Client: The target is the pyocin activator protein PrtN: MNTTFLLMAEYESAVVPLSQISQKYFGLAPQTAKFRANAGKLPVPVFRASQKAEYLVSIQDLAAYIDRMREGV

The starting nanobody, numbered sequentially along its chain, is: QGQLVESGGGLVQPGGSLRLSCADAGDIDSLLNVAWYRQAPGKERELVARIVLPDRINYADFVKGRFTISRDNAKSTLYLQMNSLKPEDTAMYYCARLDPFDNFRAYWGQGTRVTVSA

Co-folded model of the target and the binder:
């Protein structure tokens, strides 16, 4: 069972708010993750509809990141 | 970015125990993909144990339940508890991490020596 499928089952969406996954997958508190998103310094693409909207991450991109982080050193 | 410092190596008798520690001296970040490797004289470096996202743990076959990898994220410290040590475990032990914020670059410590000898 692939990572994309498992994440879509867990989050029930093709996208997920950055704040919802930042601690688990990046080790960053939500505010720190937002600052890094503003600076373009996260290891995945992020996007938002407006300056007032939460940053979003596609499940496909999150899955690719997880798979890459699960490879050996 | 992020300097790894190993400690806890030493000389022990067969059957003895050691606890290795690895600290990130330059950062407080969570340890997301961290591992212990070892290298015996004249041999290639080999994986001992690894923790990867979210909490998957892998051990090399030779560990056979004798070693336990763990981490304390509050202290930014990785541990390797080594029990039932054998002469074959004699090696330089290294911790390593993968940094997703630095283009997935690998960082290695300087190593700590473990000698198991009667």
């Amino acid at each position: 069972m692939n990572t994309t499928f498992l994440l879509m089952a867990e989050y029930e969406s093709a996208v997920v708010p950055l704040s919802q996954i930042s601690q688990k997958y990046f080790g960053l508190a939500p505010q720190t993750a937002k600052f890094r998103a503003n600076a373009g310094k996260l290891p995945v693409p992020v996007f938002r509809a407006s300056q007032k909207a939460e940053y979003l991450v596609s499940i496909q991109d999150l899955a690719a990141y997880i798979d890459r982080m699960r490879e050996g050193v | 970015q992020g300097q790894l410092v190993e400690s806890g190596g030493g000389l022990v008798q067969p059957g003895g125990s050691l606890r290795l520690s690895c600290a990130d001296a330059g950062d407080i970040d969570s340890l997301l993909n961290v591992a212990w490797y070892r290298q015996a004289p004249g041999k290639e470096r080999e994986l001992v144990a690894r923790i990867v996202l979210p909490d998957r743990i892998n051990y090399a076959d030779f560990v056979k339940g004798r070693f336990t990898i763990s981490r304390d994220n509050a202290k930014s410290t990785l541990y390797l508890q080594m029990n039932s040590l054998k002469p074959e475990d004699t090696a330089m032990y290294y911790c390593a991490r993968l940094d997703p914020f630095d283009n997935f670059r690998a960082y290695w410590g300087q190593g700590t020596r473990v000698t198991v000898s009667a």

Consultant: Every structure and binding outcome here comes from prediction, not from measurement.

Client: Is R50M predicted to hurt the nanobody's binding?

Consultant: Yes, it hurts predicted binding badly. The binder's R50, in CDR2, only grazes target G72 and V73, yet with methionine there is no reliable pose. Such light contacts don't explain so large a loss.

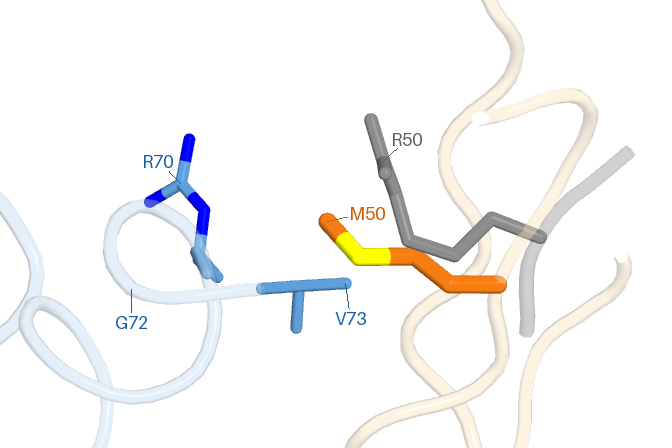
R50M near target R70, G72 and V73, with the old side chain in gray, the new one in orange and target residues in blue. Here and below, any dashes link polar atoms that lie close in one sampled model; the text follows the consensus of the predictions, so the two can differ.

Client: Tell me if P100M compromises modelled binding.

Consultant: Yes, modelled binding is severely compromised. P100, in the binder's CDR3, rests against target P43, Y65 and M69, a largely nonpolar patch. Methionine is also nonpolar, but the variant cannot be placed with confidence. The patch may need proline's compact ring, or the loop its rigidity.

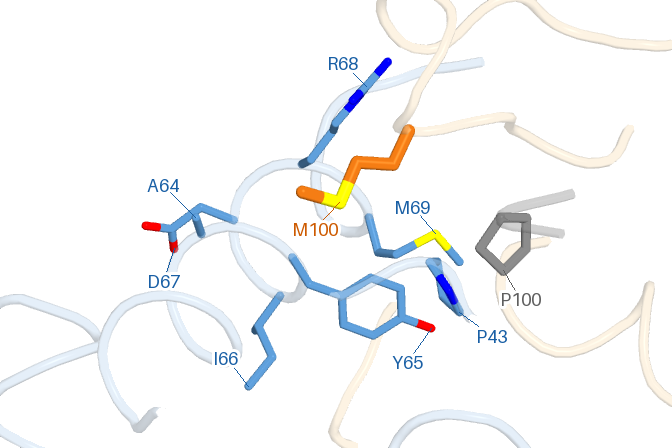
P100M laid onto the earlier design's pose, beside target P43, Y65, R68 and M69.

Client: Does P100W make this a better binder in the predictions?

Consultant: No, it is predicted to be a far worse one. Tryptophan offers target P43, Y65 and M69 much more surface than proline does, but no convincing complex forms. Extra surface apparently cannot replace proline's shape.

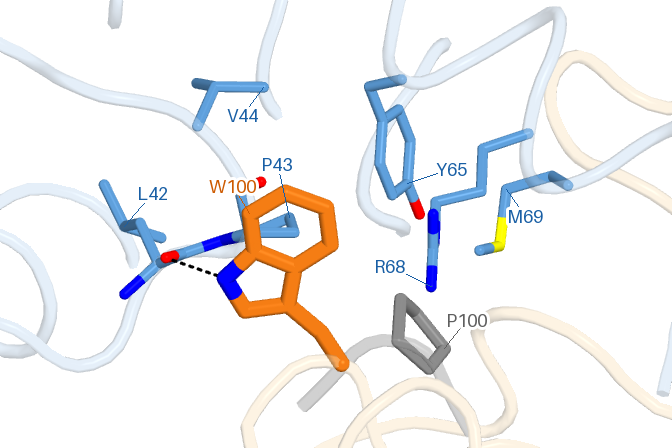
P100W with target P43, Y65 and M69 among the surrounding residues.

Client: Would you expect N103W to give a better or a worse binder?

Consultant: A much worse binder, by prediction. N103 in CDR3 only brushes target R68, and the tryptophan variant has no dependable pose. A bulky ring in place of a small polar group might disturb the loop, though the contacts leave the cause open.

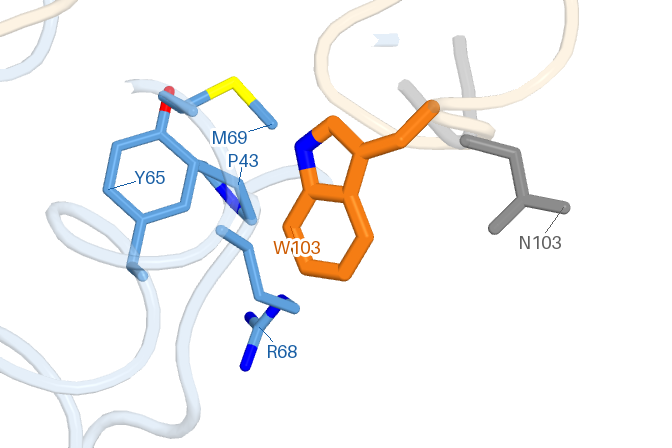
N103W shown with target P43, Y65, R68 and M69.

Client: Does P54G hurt computed binding?

Consultant: Yes, computed binding drops sharply. P54 in CDR2 lies against target K24, and with glycine the binder's placement becomes uncertain. Glycine removes the ring and frees the backbone, so lost packing and a looser loop are both plausible causes.

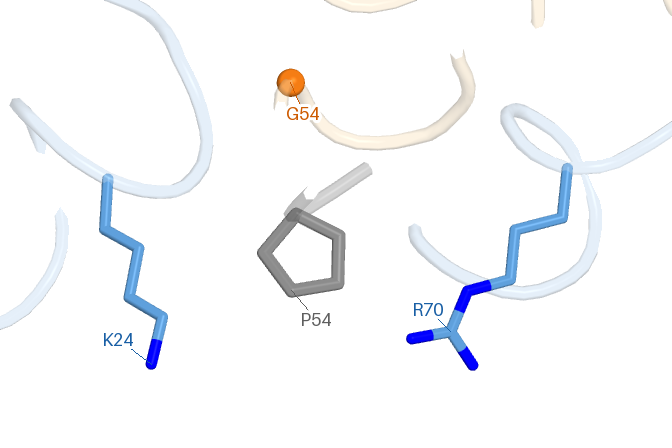
P54G superimposed on the earlier design's pose, with target K24 and R70.

Client: Tell me if R56K/P100S is expected to compromise binding.

Consultant: Yes, predicted binding is compromised. The binder's R56, in CDR2, lies against the like-charged target R70, and lysine keeps that positive charge. Serine puts a small polar group where proline meets target P43, Y65 and M69. No trustworthy pose results, and this step cannot separate the two effects.

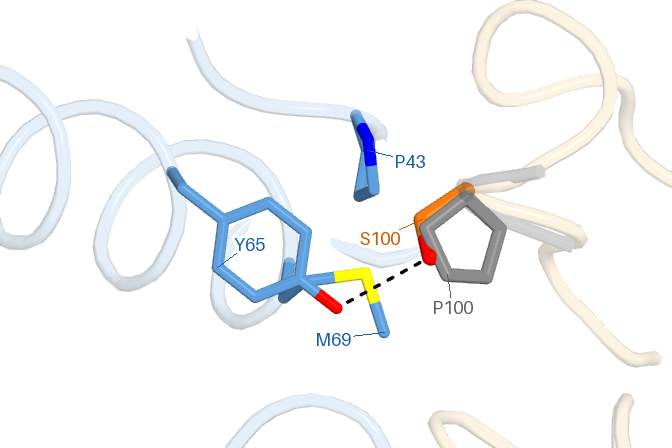
P100S beside target P43, Y65 and M69.

Client: Does F101I/F104L make it a better predicted binder?

Consultant: No, the prediction is far worse. In CDR3, F101 touches target F26, L28, R36 and P43, while F104 touches target Y65, R68 and M69. Both replacements stay hydrophobic, yet the variant finds no clear position. The flat rings probably matter, although either substitution could account for the loss.

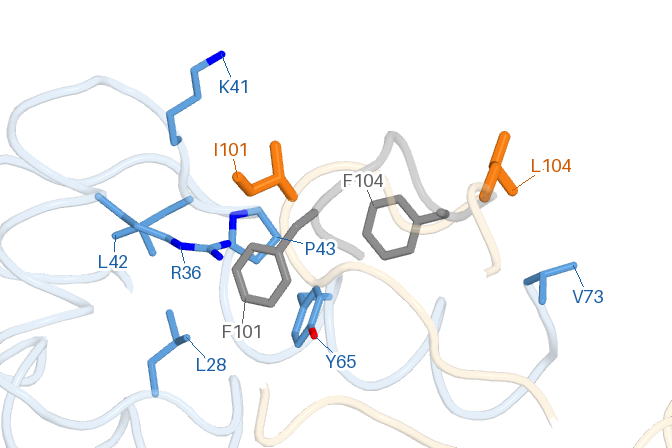
F101I/F104L with target residues including L28, R36, P43 and Y65.

Client: Can you assess whether P100H gives a better or a worse modelled binder?

Consultant: A worse one as modelled, though the drop is smaller than with methionine or tryptophan. Proline's fit against target P43, Y65 and M69 again gives way to an uncertain pose. Histidine has a ring, but one that doesn't constrain the backbone, which may be what all these replacements lack.

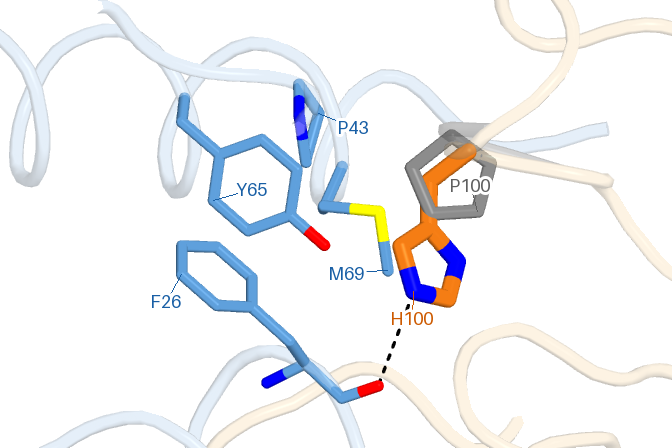
P100H near target F26, P43, Y65 and M69.

Client: Does N33F/L98F hurt predicted binding?

Consultant: Yes, the predicted loss is large. N33 in CDR1 hydrogen-bonds to the backbone of target M69, and L98 in CDR3 leans on the same residue. The double variant has no settled pose. Phenylalanine's side chain cannot make that bond, and two rings may crowd M69, but neither substitution can be blamed alone.

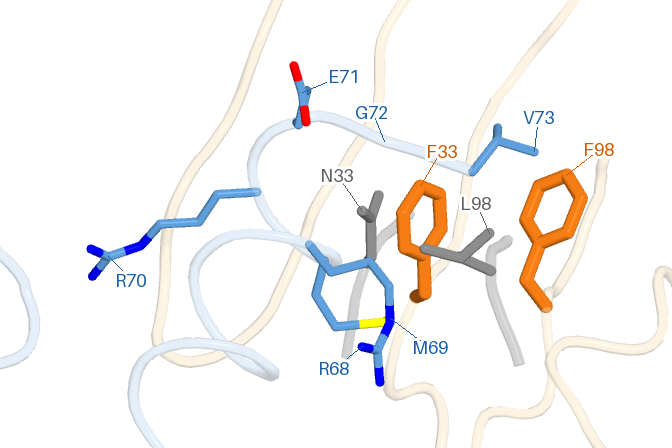
N33F/L98F alongside the target stretch from R68 to V73.

Client: Tell me if R56L compromises computed binding.

Consultant: It doesn't; it is predicted to strengthen it. The binder's R56 holds a positive charge close to target R70. Leucine keeps the contact without the charge, so the gain probably reflects relief of repulsion, with a nonpolar side chain that suits the hydrocarbon part of R70.

Other contacts shift too. Binder V52 moves from target R70 to M69, binder L53 picks up target K24, and binder P54 picks up target Y25. The backbone hydrogen bond from L53 to target R70 disappears, as does the contact of binder A96 with target V73. This becomes the best design so far, and R56L is carried forward.

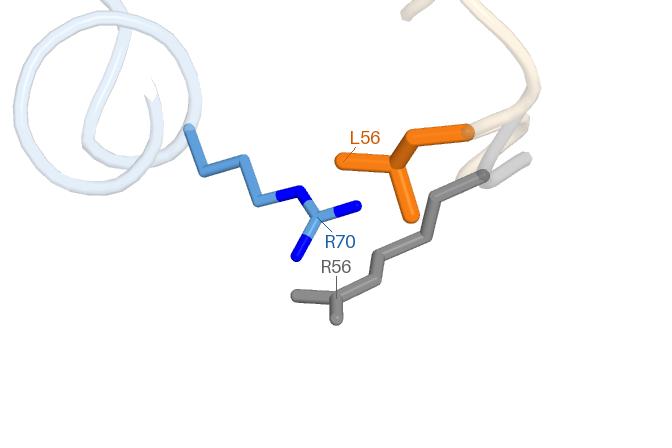
R56L next to target R70.

Client: On that background, does R97H/F101I make a better predicted binder?

Consultant: No, it is expected to be far worse. R97 in CDR3 has no consistent contact with the target, whereas F101 sits against target L28, R36 and P43. The variant cannot be positioned reliably. Losing the ring is a likely cause, but R97 could also help shape the loop.

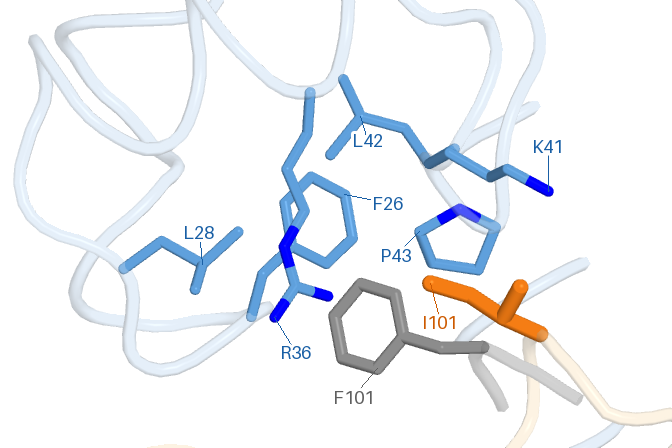
F101I among target F26, L28, R36 and P43.

Client: Is the modelled binder better or worse with R97Y/F101E?

Consultant: Much worse as modelled, with no credible pose. Glutamate could in principle pair with target R36, but it brings a charge to where phenylalanine covers the nonpolar target L28 and P43. That looks unfavorable, although an indirect effect of R97Y cannot be excluded.

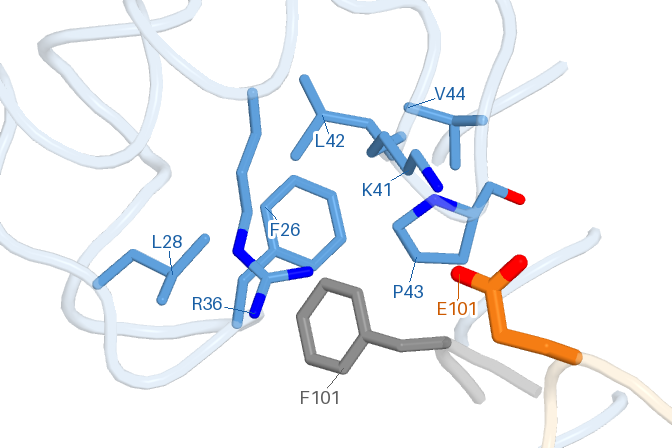
F101E laid onto the earlier design's pose, near target L28, R36, K41 and P43.

Client: Is L53W/P100L expected to hurt binding?

Consultant: Yes, predicted binding suffers greatly. L53 in CDR2 lies against target K24 and Y25, and binder P100 against target P43, Y65 and M69. With both replaced, the pose is unresolved. Tryptophan may be too large, but the earlier steps suggest that removing the proline could be enough.

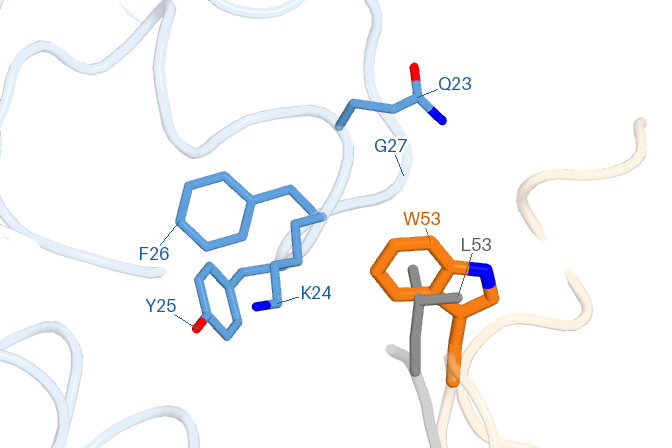
L53W beside target Q23, K24, Y25, F26 and G27.

Client: Tell me if F101L alone compromises predicted binding.

Consultant: Yes, predicted binding is heavily compromised. Leucine keeps target P43 but trades target L28 and R36 for K41 and L42. This step isolates the binder's position 101 and suggests that hydrophobicity is not enough. The longer, flat phenylalanine seems necessary to span the patch from P43 to L28 and R36.

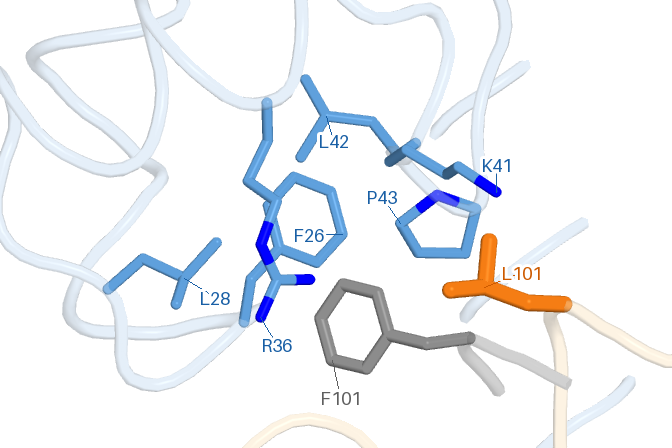
F101L with target L28, R36, K41, L42 and P43.

Client: Does I28V/N33S make this a better binder in the predictions?

Consultant: Yes, it is predicted to. Both positions are in CDR1, and neither isoleucine nor valine at 28 has a lasting target contact. Serine at 33, like asparagine, touches target M69 and hydrogen-bonds to its backbone, while binder L98 gains a contact with M69.

The smaller serine may keep the bond while letting its neighbors settle closer, but I28V could contribute from within the binder, so the credit belongs to the pair. Both join R56L in the best design so far.

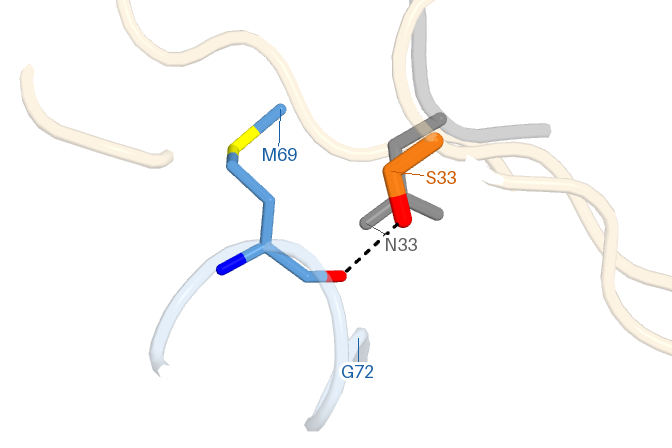
N33S next to target M69 and G72.

Client: Does F101V hurt that design's computed binding?

Consultant: Yes, computed binding falls steeply. Where phenylalanine meets target L28, R36 and P43, valine leaves no well-defined complex. It is shorter even than leucine, so it presumably cannot cover that patch either.

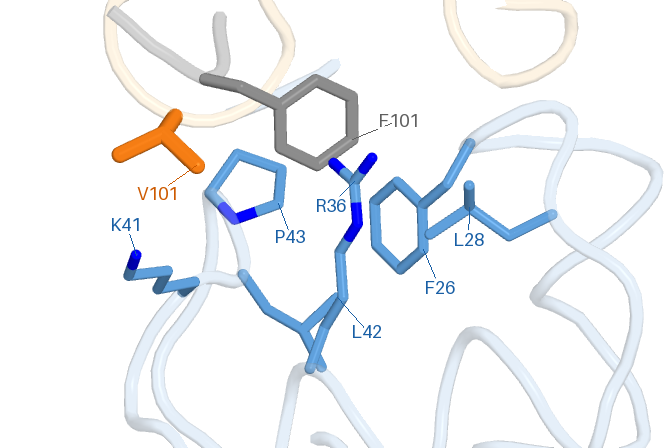
F101V near target F26, L28, R36 and P43.

Client: Tell me if L53F/F101V compromises modelled binding.

Consultant: Yes, modelled binding is far weaker. This step adds a ring at the CDR2 position facing target K24 and Y25 and removes the one facing target L28, R36 and P43, and the pose is again doubtful. F101V is already damaging alone, so all we learn about L53F is that it doesn't rescue it.

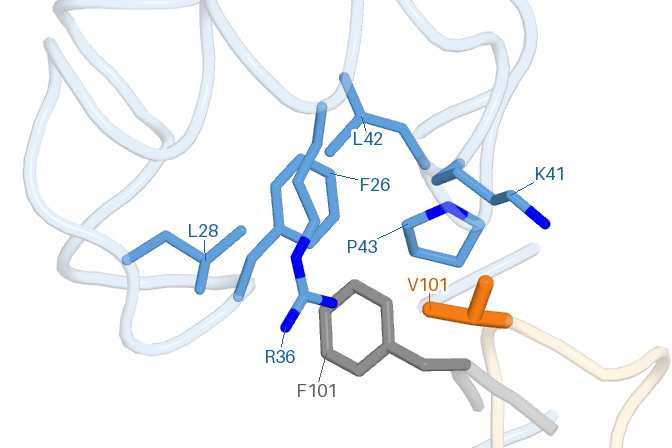
F101V in the double variant, with target L28, R36, L42 and P43.

Client: Does F104W turn it into a better or a worse predicted binder?

Consultant: A far worse one, by prediction. The binder's F104 nestles against target P43, Y65, R68 and M69, and tryptophan keeps only M69. Binder L32 also loses target F26, and binder L98 and P100 both lose target M69. The larger ring probably fits poorly and displaces its neighbors from the surface.

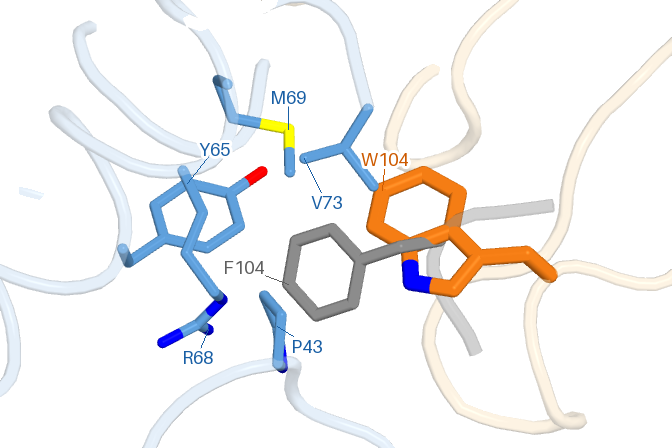
F104W with target P43, Y65, R68, M69 and V73.

Client: Which design comes out best overall?

Consultant: The one carrying I28V/N33S/R56L: QGQLVESGGGLVQPGGSLRLSCADAGDVDSLLSVAWYRQAPGKERELVARIVLPDLINYADFVKGRFTISRDNAKSTLYLQMNSLKPEDTAMYYCARLDPFDNFRAYWGQGTRVTVSA

It is predicted to bind far better than the starting nanobody, although confidence in its modelled interface is only moderate.

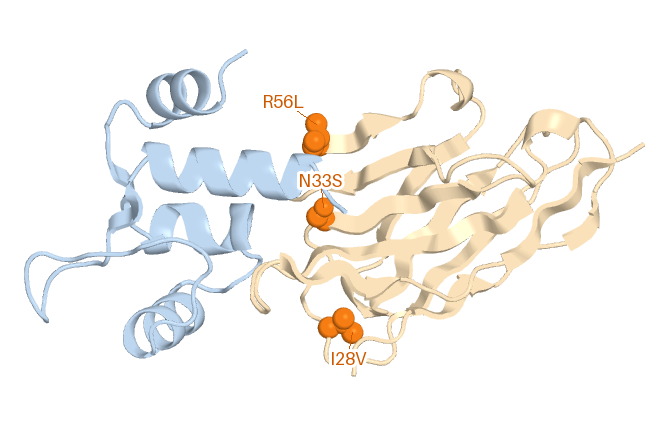
The whole final complex, with the target in pale blue, the binder in pale orange and the I28V/N33S/R56L side chains as orange spheres.

Client: What does this target want from a binder?

Consultant: The predictions favor closely fitted, mostly nonpolar packing around target P43, Y65 and M69. CDR3 supplies much of it, with proline at 100, phenylalanine at 104 and leucine at 98, while phenylalanine at 101 extends to target L28 and R36. At binder position 33, they favor a small polar side chain that can hydrogen-bond to the backbone of target M69.

In CDR2, they favor uncharged leucine at 56 against target R70, and keeping L53 and P54 against target K24 and Y25. Binder R50 is also worth keeping, and in the final model it hydrogen-bonds to the backbone of target E71.

They argue against a positive charge beside target R70, replacing binder P54 or P100, aliphatic side chains at 101, and tryptophan at 103 or 104. As binder R50 and N103 suggest, a position with little visible contact is not necessarily free to change.